# Helical recognition of ClpS by a minibinder

The surface considered here lies on ClpS, the ATP-dependent Clp protease adapter protein, from Bacteroidales. It is formed by two helical stretches and an adjoining loop, which display valine, isoleucine and phenylalanine side chains among acidic residues and lysines. A 65-residue minibinder covers it with its second and third helices and the loop between them.

Target sequence: MATLGEKKGKSKGKSLGFEIPENDTEEMVDVVFFNDDVTTVEFVIKVLMTVFFLPKEKAVKLTFKVDEEGSAVAGTYTIDIAKSKKALADRMARAENFPLRIELYSHN

Starting binder sequence: ESELARAYRNFVRVAASLPGDPQAARYYRVFRGMVEFMERNGDGDDPVIPRIVIDQLRKRAARLQ

Modelled complex:
């Protein structure tokens, strides 16, 4: 039996006479924060600590990196977790009228 | 005078030597925000955050020169 093309699964399962799909190679995405001229340092650090659970020192370092480089990866998660964290951070930013931009990119 | 205060004063001196420079203005805004954060959220005995800020002040002052 030959399979062509698009299938790129990994399987941990043993041969059971059929293949049980497993999430063995979960797609990972980077959650990226972008710099802007309105969102405050304090707010960015608050989001990084409370939504992304970064220790304060890492949140401070990341805040400097976003300002210096224009963007930085806050963390790498499965798609579902990343979407949940982005949605919460977006709600927090809009509640304060901050234009904070957070995007998801394939980690590979 | 603390090491942080000295590093900040030196950064301000360098930035003041570049009036109208948009990068210096952006750096100044970030450092002012970070100092305000530290004042509101500081753990008085924690040396880690001040060290990070000092290192960044020095790095960016050097970059402007």
């Amino acid at each position: 039996m030959a399979t062509l093309g698009e299938k790129k699964g990994k399987s941990k399962g043993k041969s059971l006479g059929f293949e049980i799909p497993e999430n063995d190679t979960e797609e990972m995405v980077d959650v990226v924060f972008f710099n802007d001229d309105v969102t405050t340092v304090e707010f960015v650090i608050k989001v990084l600590m409370t939504v992304f659970f970064l220790p304060k020192e890492k949140a401070v370092k990341l805040t400097f990196k976003v300002d210096e480089e224009g963007s930085a990866v806050a963390g790498t998660y499965t798609i579902d977790i990343a979407k949940s964290k982005k949605a919460l951070a977006d709600r927090m930013a809009r509640a304060e009228n901050f234009p904070l931009r957070i995007e998801l990119y394939s980690h590979n | 005078e603390s090491e942080l205060a000295r590093a900040y004063r030196n950064f301000v001196r360098v930035a003041a030597s570049l009036p109208g420079d948009p990068q210096a203005a952006r750096y100044y805004r970030v450092f002012r925000g970070m100092v305000e954060f530290m004042e509101r959220n500081g753990d008085g005995d924690d040396p880690v955050i001040p060290r990070i800020v000092i290192d960044q002040l020095r790095k960016r002052a050097a970059r402007l020169q």

All structures described here are computed models, and the changes in binding are estimates drawn from them that no experiment has checked. Each variant is made from, and compared with, the best design so far, called the incumbent. Mutations always refer to the binder.

## Variant 1: p.Ile52Gln

Ile52, in the binder's third helix, rests against Glu57, Lys61 and Phe64 of the target. Replacing it with glutamine is expected to reduce affinity, so the starting design remains the incumbent.

Gln52 forms a hydrogen bond to the backbone of target Glu57 but gives up the isoleucine's packing, and binder Val30 loses touch with Phe64. The polar bond apparently does not repay the loss of nonpolar contact.

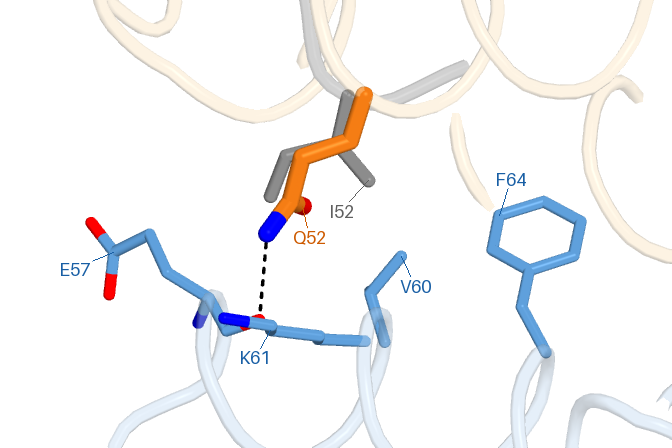
The p.Ile52Gln site, with the old side chain in gray, the new one in orange, and target Glu57, Val60, Lys61 and Phe64 in blue. Dashes in these pictures mark polar contacts in a single prediction; only those that persist from model to model count as bonds in the text.

## Variant 2: p.Met34Ile

From the second helix, binder Met34 spans a hydrophobic patch made of target Val41, Ile45, Val60 and Phe64. With isoleucine in its place, predicted affinity falls, and the mutation is set aside.

Ile34 reaches only Val41 and Phe64. Elsewhere, binder Arg29 stops packing against target Asp37, while binder Arg60 gains a salt bridge to target Glu68. Isoleucine is hydrophobic too, but its shorter, β-branched side chain probably cannot follow the patch as a flexible methionine does.

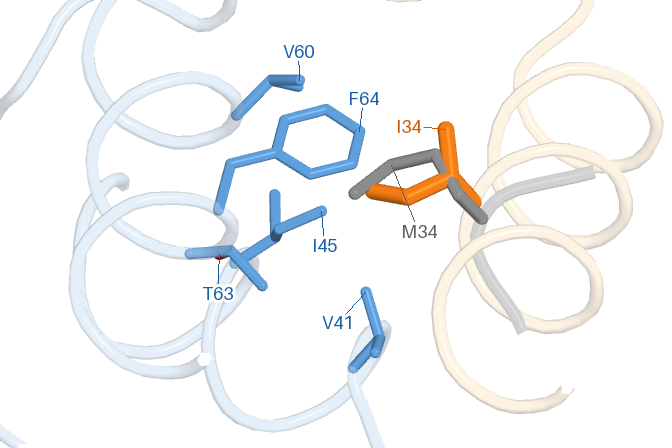
The p.Met34Ile site with target Val41, Ile45, Val60, Thr63 and Phe64.

## Variant 3: p.Tyr27Asp

Tyr27, in the binder's second helix, only grazes target Asp67. Aspartate here is predicted to improve binding, and the variant becomes the incumbent.

The contacts do not explain the gain. Asp27 places a negative charge near that of Asp67, which is ordinarily unfavorable, and binder Arg60 loses its hydrogen bond to the backbone of target Phe64.

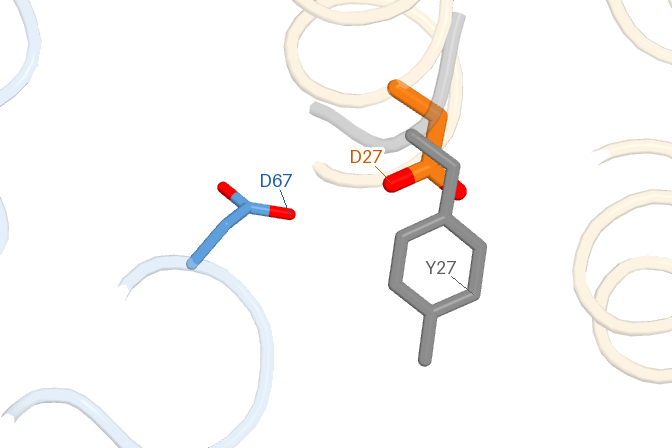
The p.Tyr27Asp site beside target Asp67.

## Variant 4: p.Met34Ile, revisited

Isoleucine again replaces binder Met34, which in the new incumbent still lies across target Val41, Ile45, Val60 and Phe64. Predicted affinity falls sharply, and methionine stays.

As before, Ile34 keeps Val41 and Phe64 but loses Ile45 and Val60. The same loss on two backgrounds supports the inference that this position needs reach as well as hydrophobicity.

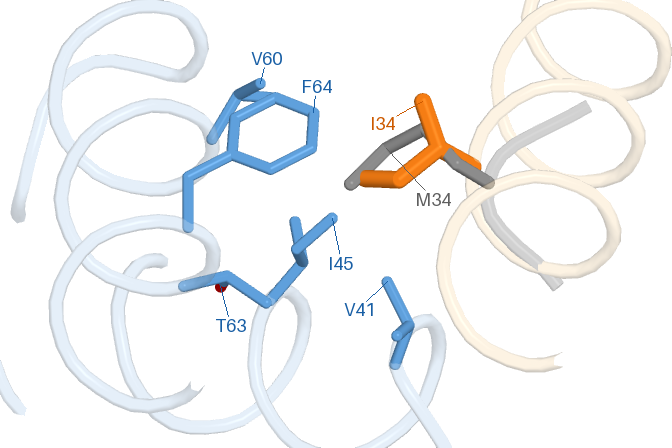
The p.Met34Ile mutation among target Val41, Ile45, Val60, Thr63 and Phe64.

## Variant 5: p.Val53Tyr

Binder Val53, a small side chain in the third helix, contacts the ring of target Phe64. Enlarging it to tyrosine is expected to reduce affinity greatly, and the incumbent stands.

Tyr53 touches target Val60 as well as Phe64, but binder Val30, Phe37 and Val48 lose their respective contacts with target Phe64, Lys56 and Glu57. Such scattered losses suggest that the ring acts as a wedge, unsettling the rest of the interface.

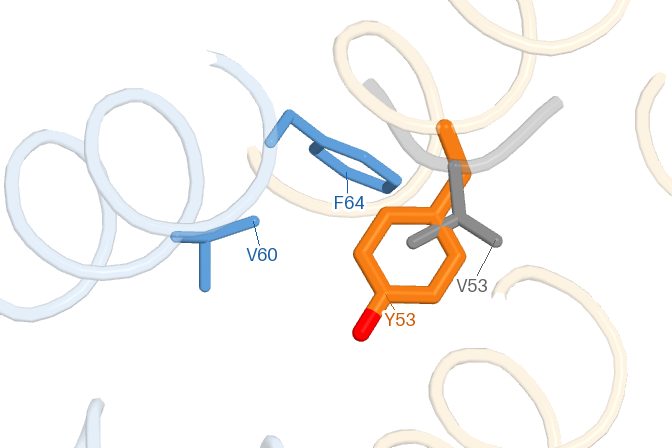
The p.Val53Tyr site with target Val60 and Phe64.

## Variant 6: p.Arg60Leu

Arg60 extends from the binder's third helix to form a salt bridge with target Asp67. Substitution by leucine is predicted to impair binding severely and is not kept.

Leu60 merely brushes target Glu68, and a new contact between binder Met34 and target Thr63 does not compensate. This acidic end of the target helix seems to call for a long, positively charged partner.

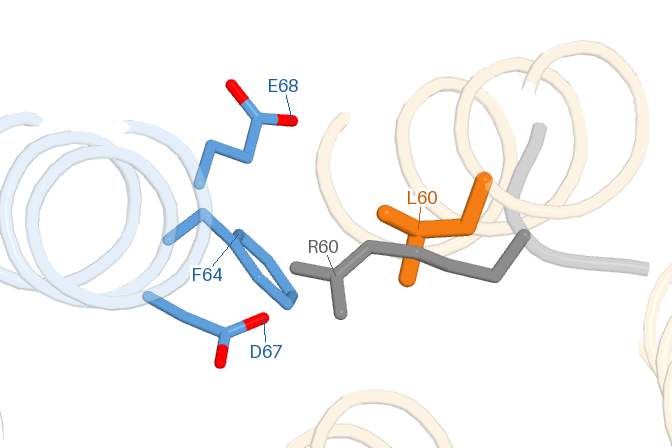
The p.Arg60Leu site with target Phe64, Asp67 and Glu68.

## Variant 7: p.Ile52Arg

In the incumbent, binder Ile52 lies against target Lys61 and Phe64. When it becomes arginine, predicted affinity falls steeply, and the variant is dropped.

The modeled binder has no reliable placement, so no new contacts can be assigned. A long cation may fit poorly beside a lysine and an aromatic ring. Together with the glutamine result, this points to a preference for a compact nonpolar residue.

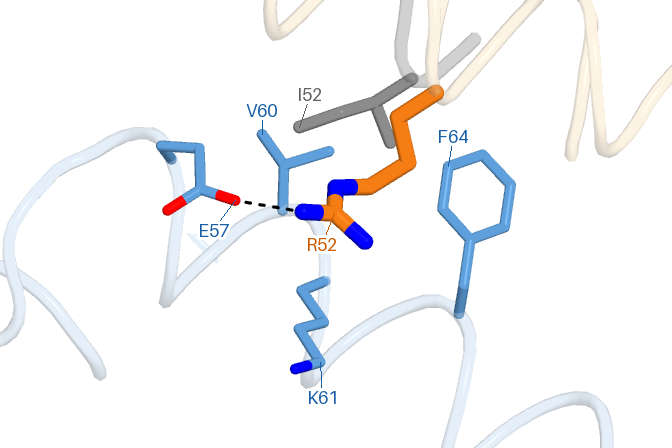
The p.Ile52Arg site with target Glu57, Val60, Lys61 and Phe64.

## Variant 8: p.Ile49Tyr

Near the start of the third helix, binder Ile49 nestles among target Lys56, Glu57 and Val60. Tyrosine at this position is expected to reduce affinity by a wide margin, so isoleucine is retained.

The arrangement of the complex is again too uncertain to read contacts from. Plausibly, the space bounded by the valine and the hydrocarbon stems of the charged residues cannot accept a rigid phenol ring.

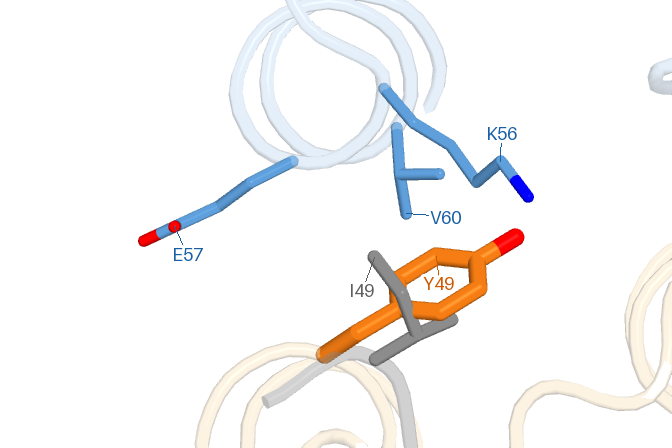
The p.Ile49Tyr site with target Lys56, Glu57 and Val60.

## Variant 9: p.Arg40Val

Binder Arg40, late in the second helix, makes a salt bridge with target Glu42. Changing it to valine leaves predicted affinity about the same, and the incumbent keeps its place.

Val40 has no persistent contact with the target, while binder Asp43 gains packing against target Lys56. The lost ion pair may be worth little because water competes well for charges at the edge of an interface.

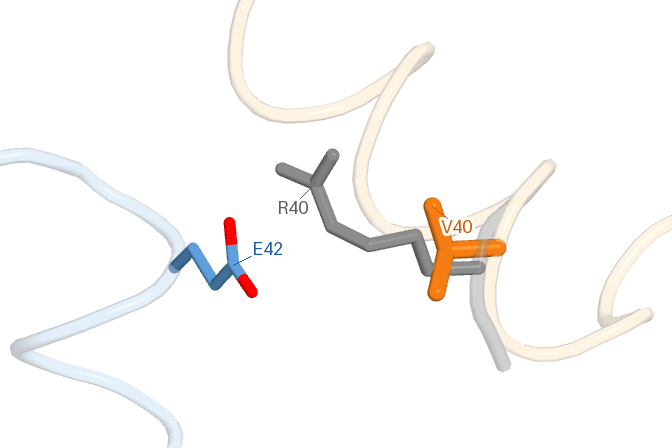
The p.Arg40Val site beside target Glu42.

## Variant 10: p.Val53Phe

Phenylalanine now replaces binder Val53, the third-helix residue that abuts target Phe64. The mutation is predicted to impair binding strongly and is discarded.

Like tyrosine, Phe53 touches both Val60 and Phe64 of the target. Binder Met34 meanwhile loses Val60 and picks up Thr63, as though nudged aside. Since both aromatic residues fare badly, bulk is a likelier cause than the tyrosine hydroxyl.

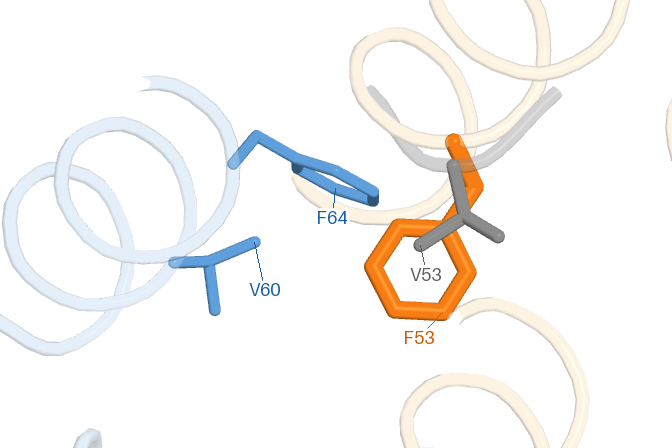
The p.Val53Phe site with target Val60 and Phe64.

## Variant 11: p.Gln56Ile

Gln56, in the binder's third helix, lies against target Phe64. On its mutation to isoleucine, predicted affinity falls markedly, and the incumbent is unchanged.

Ile56 still touches Phe64, but binder Ile52 and Val53 no longer do, and binder Phe37 parts from target Lys56. Branching close to the backbone may disturb the way neighboring side chains gather around the ring, outweighing any benefit of added hydrophobicity.

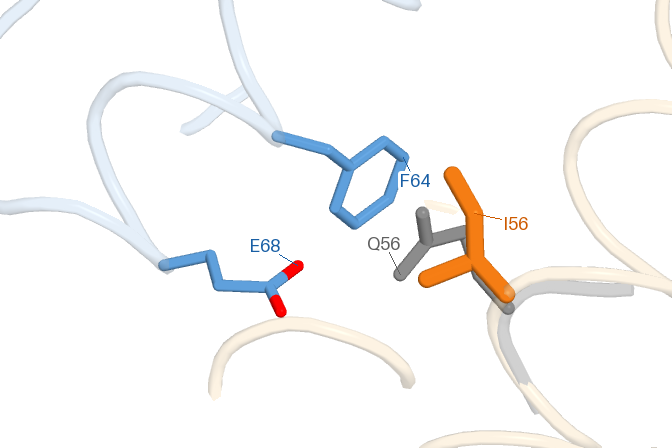
The p.Gln56Ile site with target Phe64 and Glu68.

## Variant 12: p.Asp46Asn

Asp46 sits in the loop between the binder's second and third helices and makes no lasting contact with the target. Its conversion to asparagine is expected to enhance affinity, and the mutation is carried forward with p.Tyr27Asp.

Asn46 forms a hydrogen bond with target Glu57. Exchanging a carboxylate for an amide barely alters size, but it removes a negative charge and supplies a hydrogen-bond donor. Both changes probably suit a neighboring glutamate.

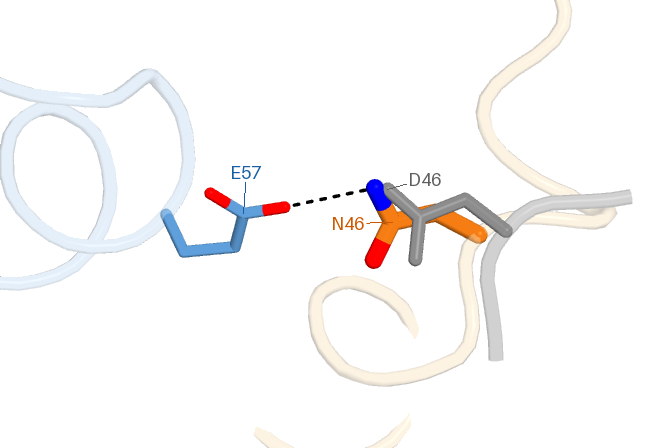
The p.Asp46Asn site beside target Glu57.

## Variant 13: p.Leu18Arg

Binder Leu18 lies in a loop that is away from the interface, with no regular partner on the target. Arginine here makes no appreciable difference to predicted affinity and is not adopted.

Arg18 finds no partner either. A positive charge at this distance appears to gain nothing from the acidic residues of the site.

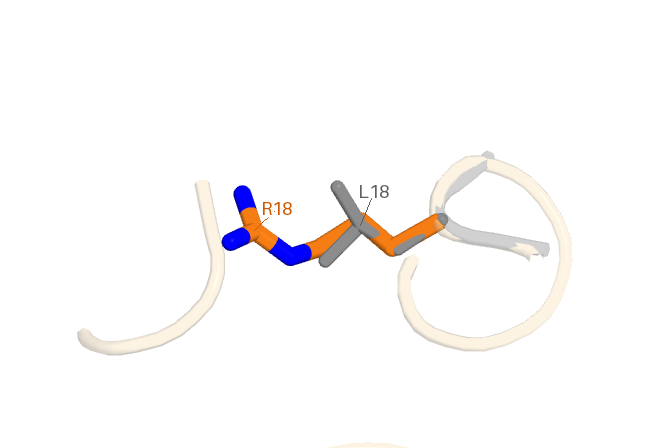
The p.Leu18Arg site, with no target residue near enough to be drawn.

## Variant 14: p.Asp43Leu

From the connecting loop, binder Asp43 forms a salt bridge with target Lys56. Predicted affinity holds roughly level when leucine takes its place, and the incumbent remains.

Leu43 packs against the same lysine, while binder Phe37 loses contact with it. Lysine offers a hydrocarbon stem as well as a charged tip, so nonpolar contact may approximately make up for what is lost.

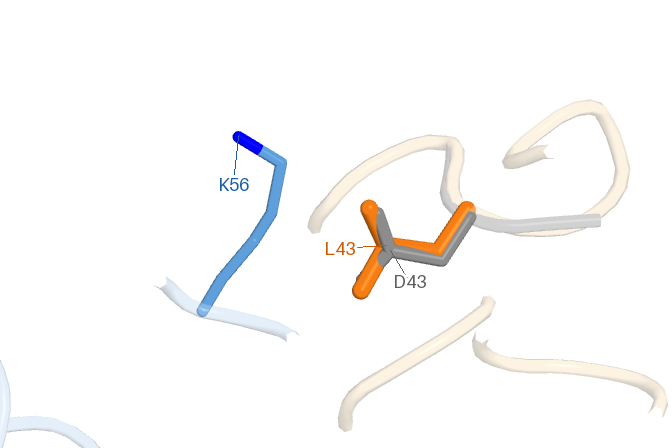
The p.Asp43Leu site beside target Lys56.

## Variant 15: p.Phe31Met

Phe31, in the binder's second helix, meets the aromatic side chain of target Phe64. With methionine there, predicted affinity rises, and this variant takes over as the incumbent.

Met31 preserves the contact with Phe64. In addition, binder Arg29 gains a hydrogen bond to the backbone of target Asp36, and binder Met34 extends its packing to target Thr63. A slimmer, more pliable side chain may let the second helix settle more closely onto the target.

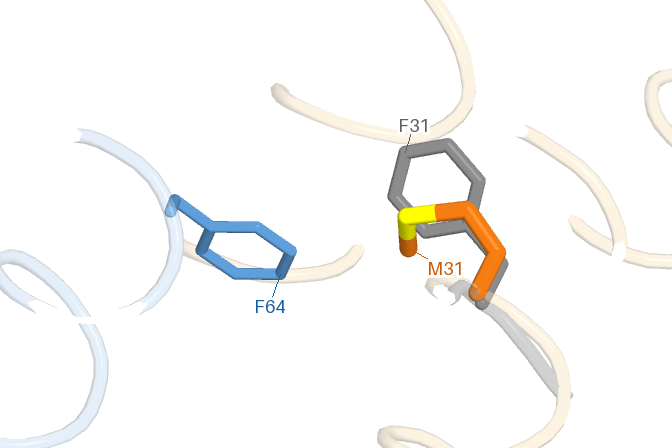
The p.Phe31Met site beside target Phe64.

## Variant 16: p.Arg29Asn

Binder Arg29 reaches from the second helix to the target loop, bonding to the Asp36 backbone and leaning on Asp37. Shortening it to asparagine is expected to leave affinity essentially unchanged, so arginine stays.

Asn29 makes no consistent contact with the target. The arginine's interactions therefore seem dispensable, which also cautions against crediting its hydrogen bond for the gain from p.Phe31Met.

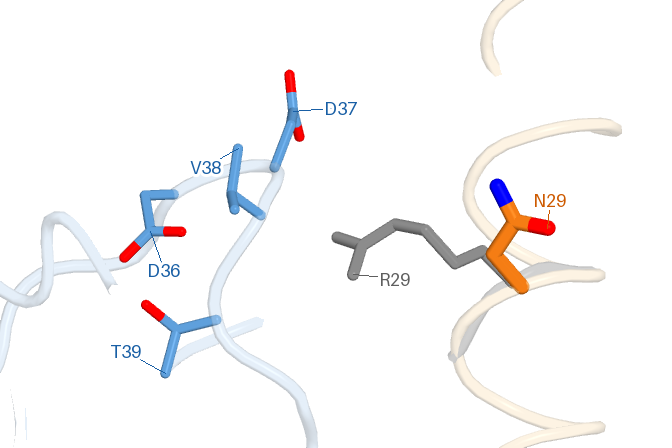
The p.Arg29Asn site with target Asp36, Asp37, Val38 and Thr39.

## Variant 17: p.Gln56Ile, revisited

In the present incumbent, binder Gln56 both touches target Phe64 and forms a hydrogen bond with target Glu68. Isoleucine is once more predicted to impair binding severely and is rejected.

Ile56 retains the Phe64 contact, but its side chain cannot bond to Glu68. Binder Arg29, Met34 and Phe37 also lose their respective contacts with target Asp36, Thr63 and Lys56. Because the mutation was costly even when there was no Glu68 bond to lose, shape is probably part of the explanation.

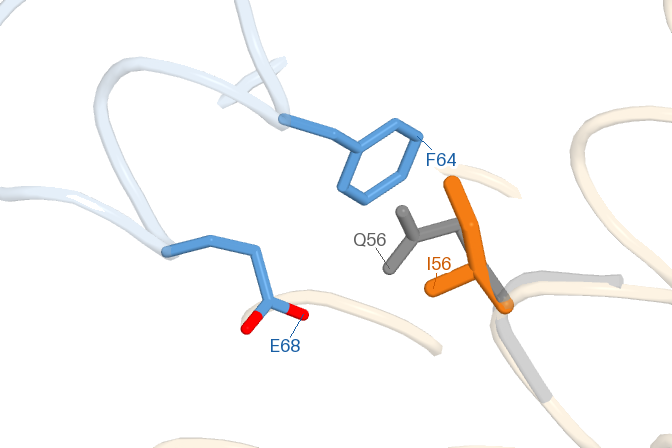
The p.Gln56Ile mutation next to target Phe64 and Glu68.

## Variant 18: p.Arg26Val

Arg26, early in the binder's second helix, forms a salt bridge with target Asp37. Valine in its place is expected to reduce affinity drastically, and the mutation is not retained.

No dependable binding geometry emerges for this variant, so the explanation is tentative. The arginine may tether this end of the helix to the acidic target loop, which a short, uncharged side chain could not do.

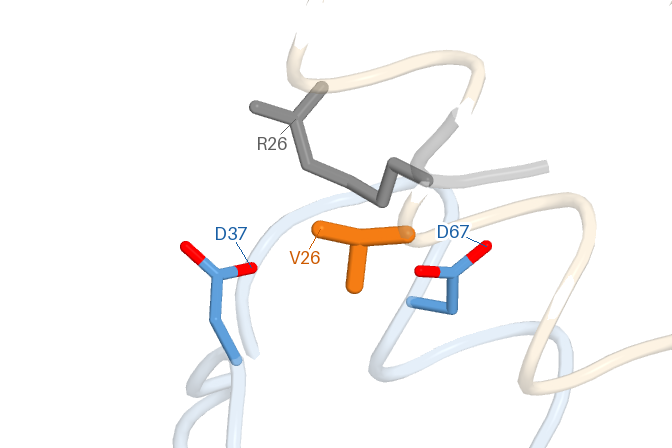
The p.Arg26Val variant laid onto the earlier design's pose, with target Asp37 and Asp67.

## The resulting design

The best design overall is variant 15, which combines p.Tyr27Asp, p.Asp46Asn and p.Phe31Met. Its predicted affinity is far above that of the starting binder, and its interface is modeled with confidence.

Final binder sequence: ESELARAYRNFVRVAASLPGDPQAARDYRVMRGMVEFMERNGDGDNPVIPRIVIDQLRKRAARLQ

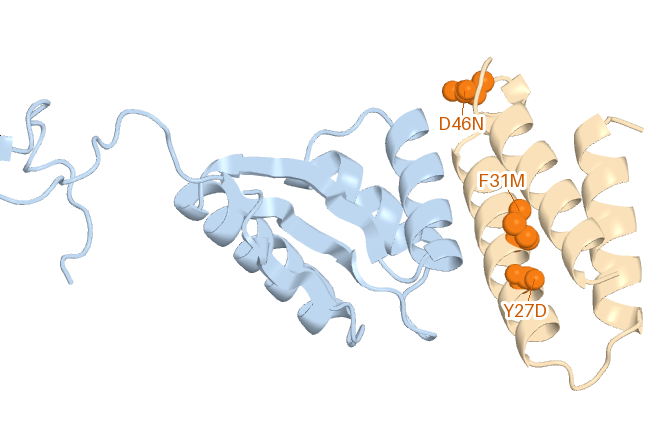
The whole final complex, with the target in pale blue, the binder in pale orange and the side chains that differ from the start as orange spheres.

## What ClpS asks of a binder

The predictions favor a closely fitted, largely nonpolar cluster around target Phe64 and Val60, extending to Val41 and Ile45. On the binder's second helix, flexible methionine is preferred to phenylalanine at position 31 and to isoleucine at 34. On the third, the preference is for aliphatic Ile49 and Ile52, a small Val53, and a Gln56 that can both lie against the ring and bond to target Glu68.

Around this core, the predictions favor arginines at binder positions 26 and 60, facing target Asp37 and Asp67, and a neutral hydrogen-bond donor at 46, facing target Glu57. Aspartate is preferred to tyrosine at 27, for reasons the contacts leave open. Binder positions 18, 29, 40 and 43 each tolerate the one replacement tried, so a modeled salt bridge or hydrogen bond is not in itself evidence of importance.

The changes to avoid, by the same predictions, are aromatic bulk at binder positions 49 and 53, polar or charged residues at 52, β-branched isoleucine at 34 and 56, and nonpolar replacements for the arginines at 26 and 60.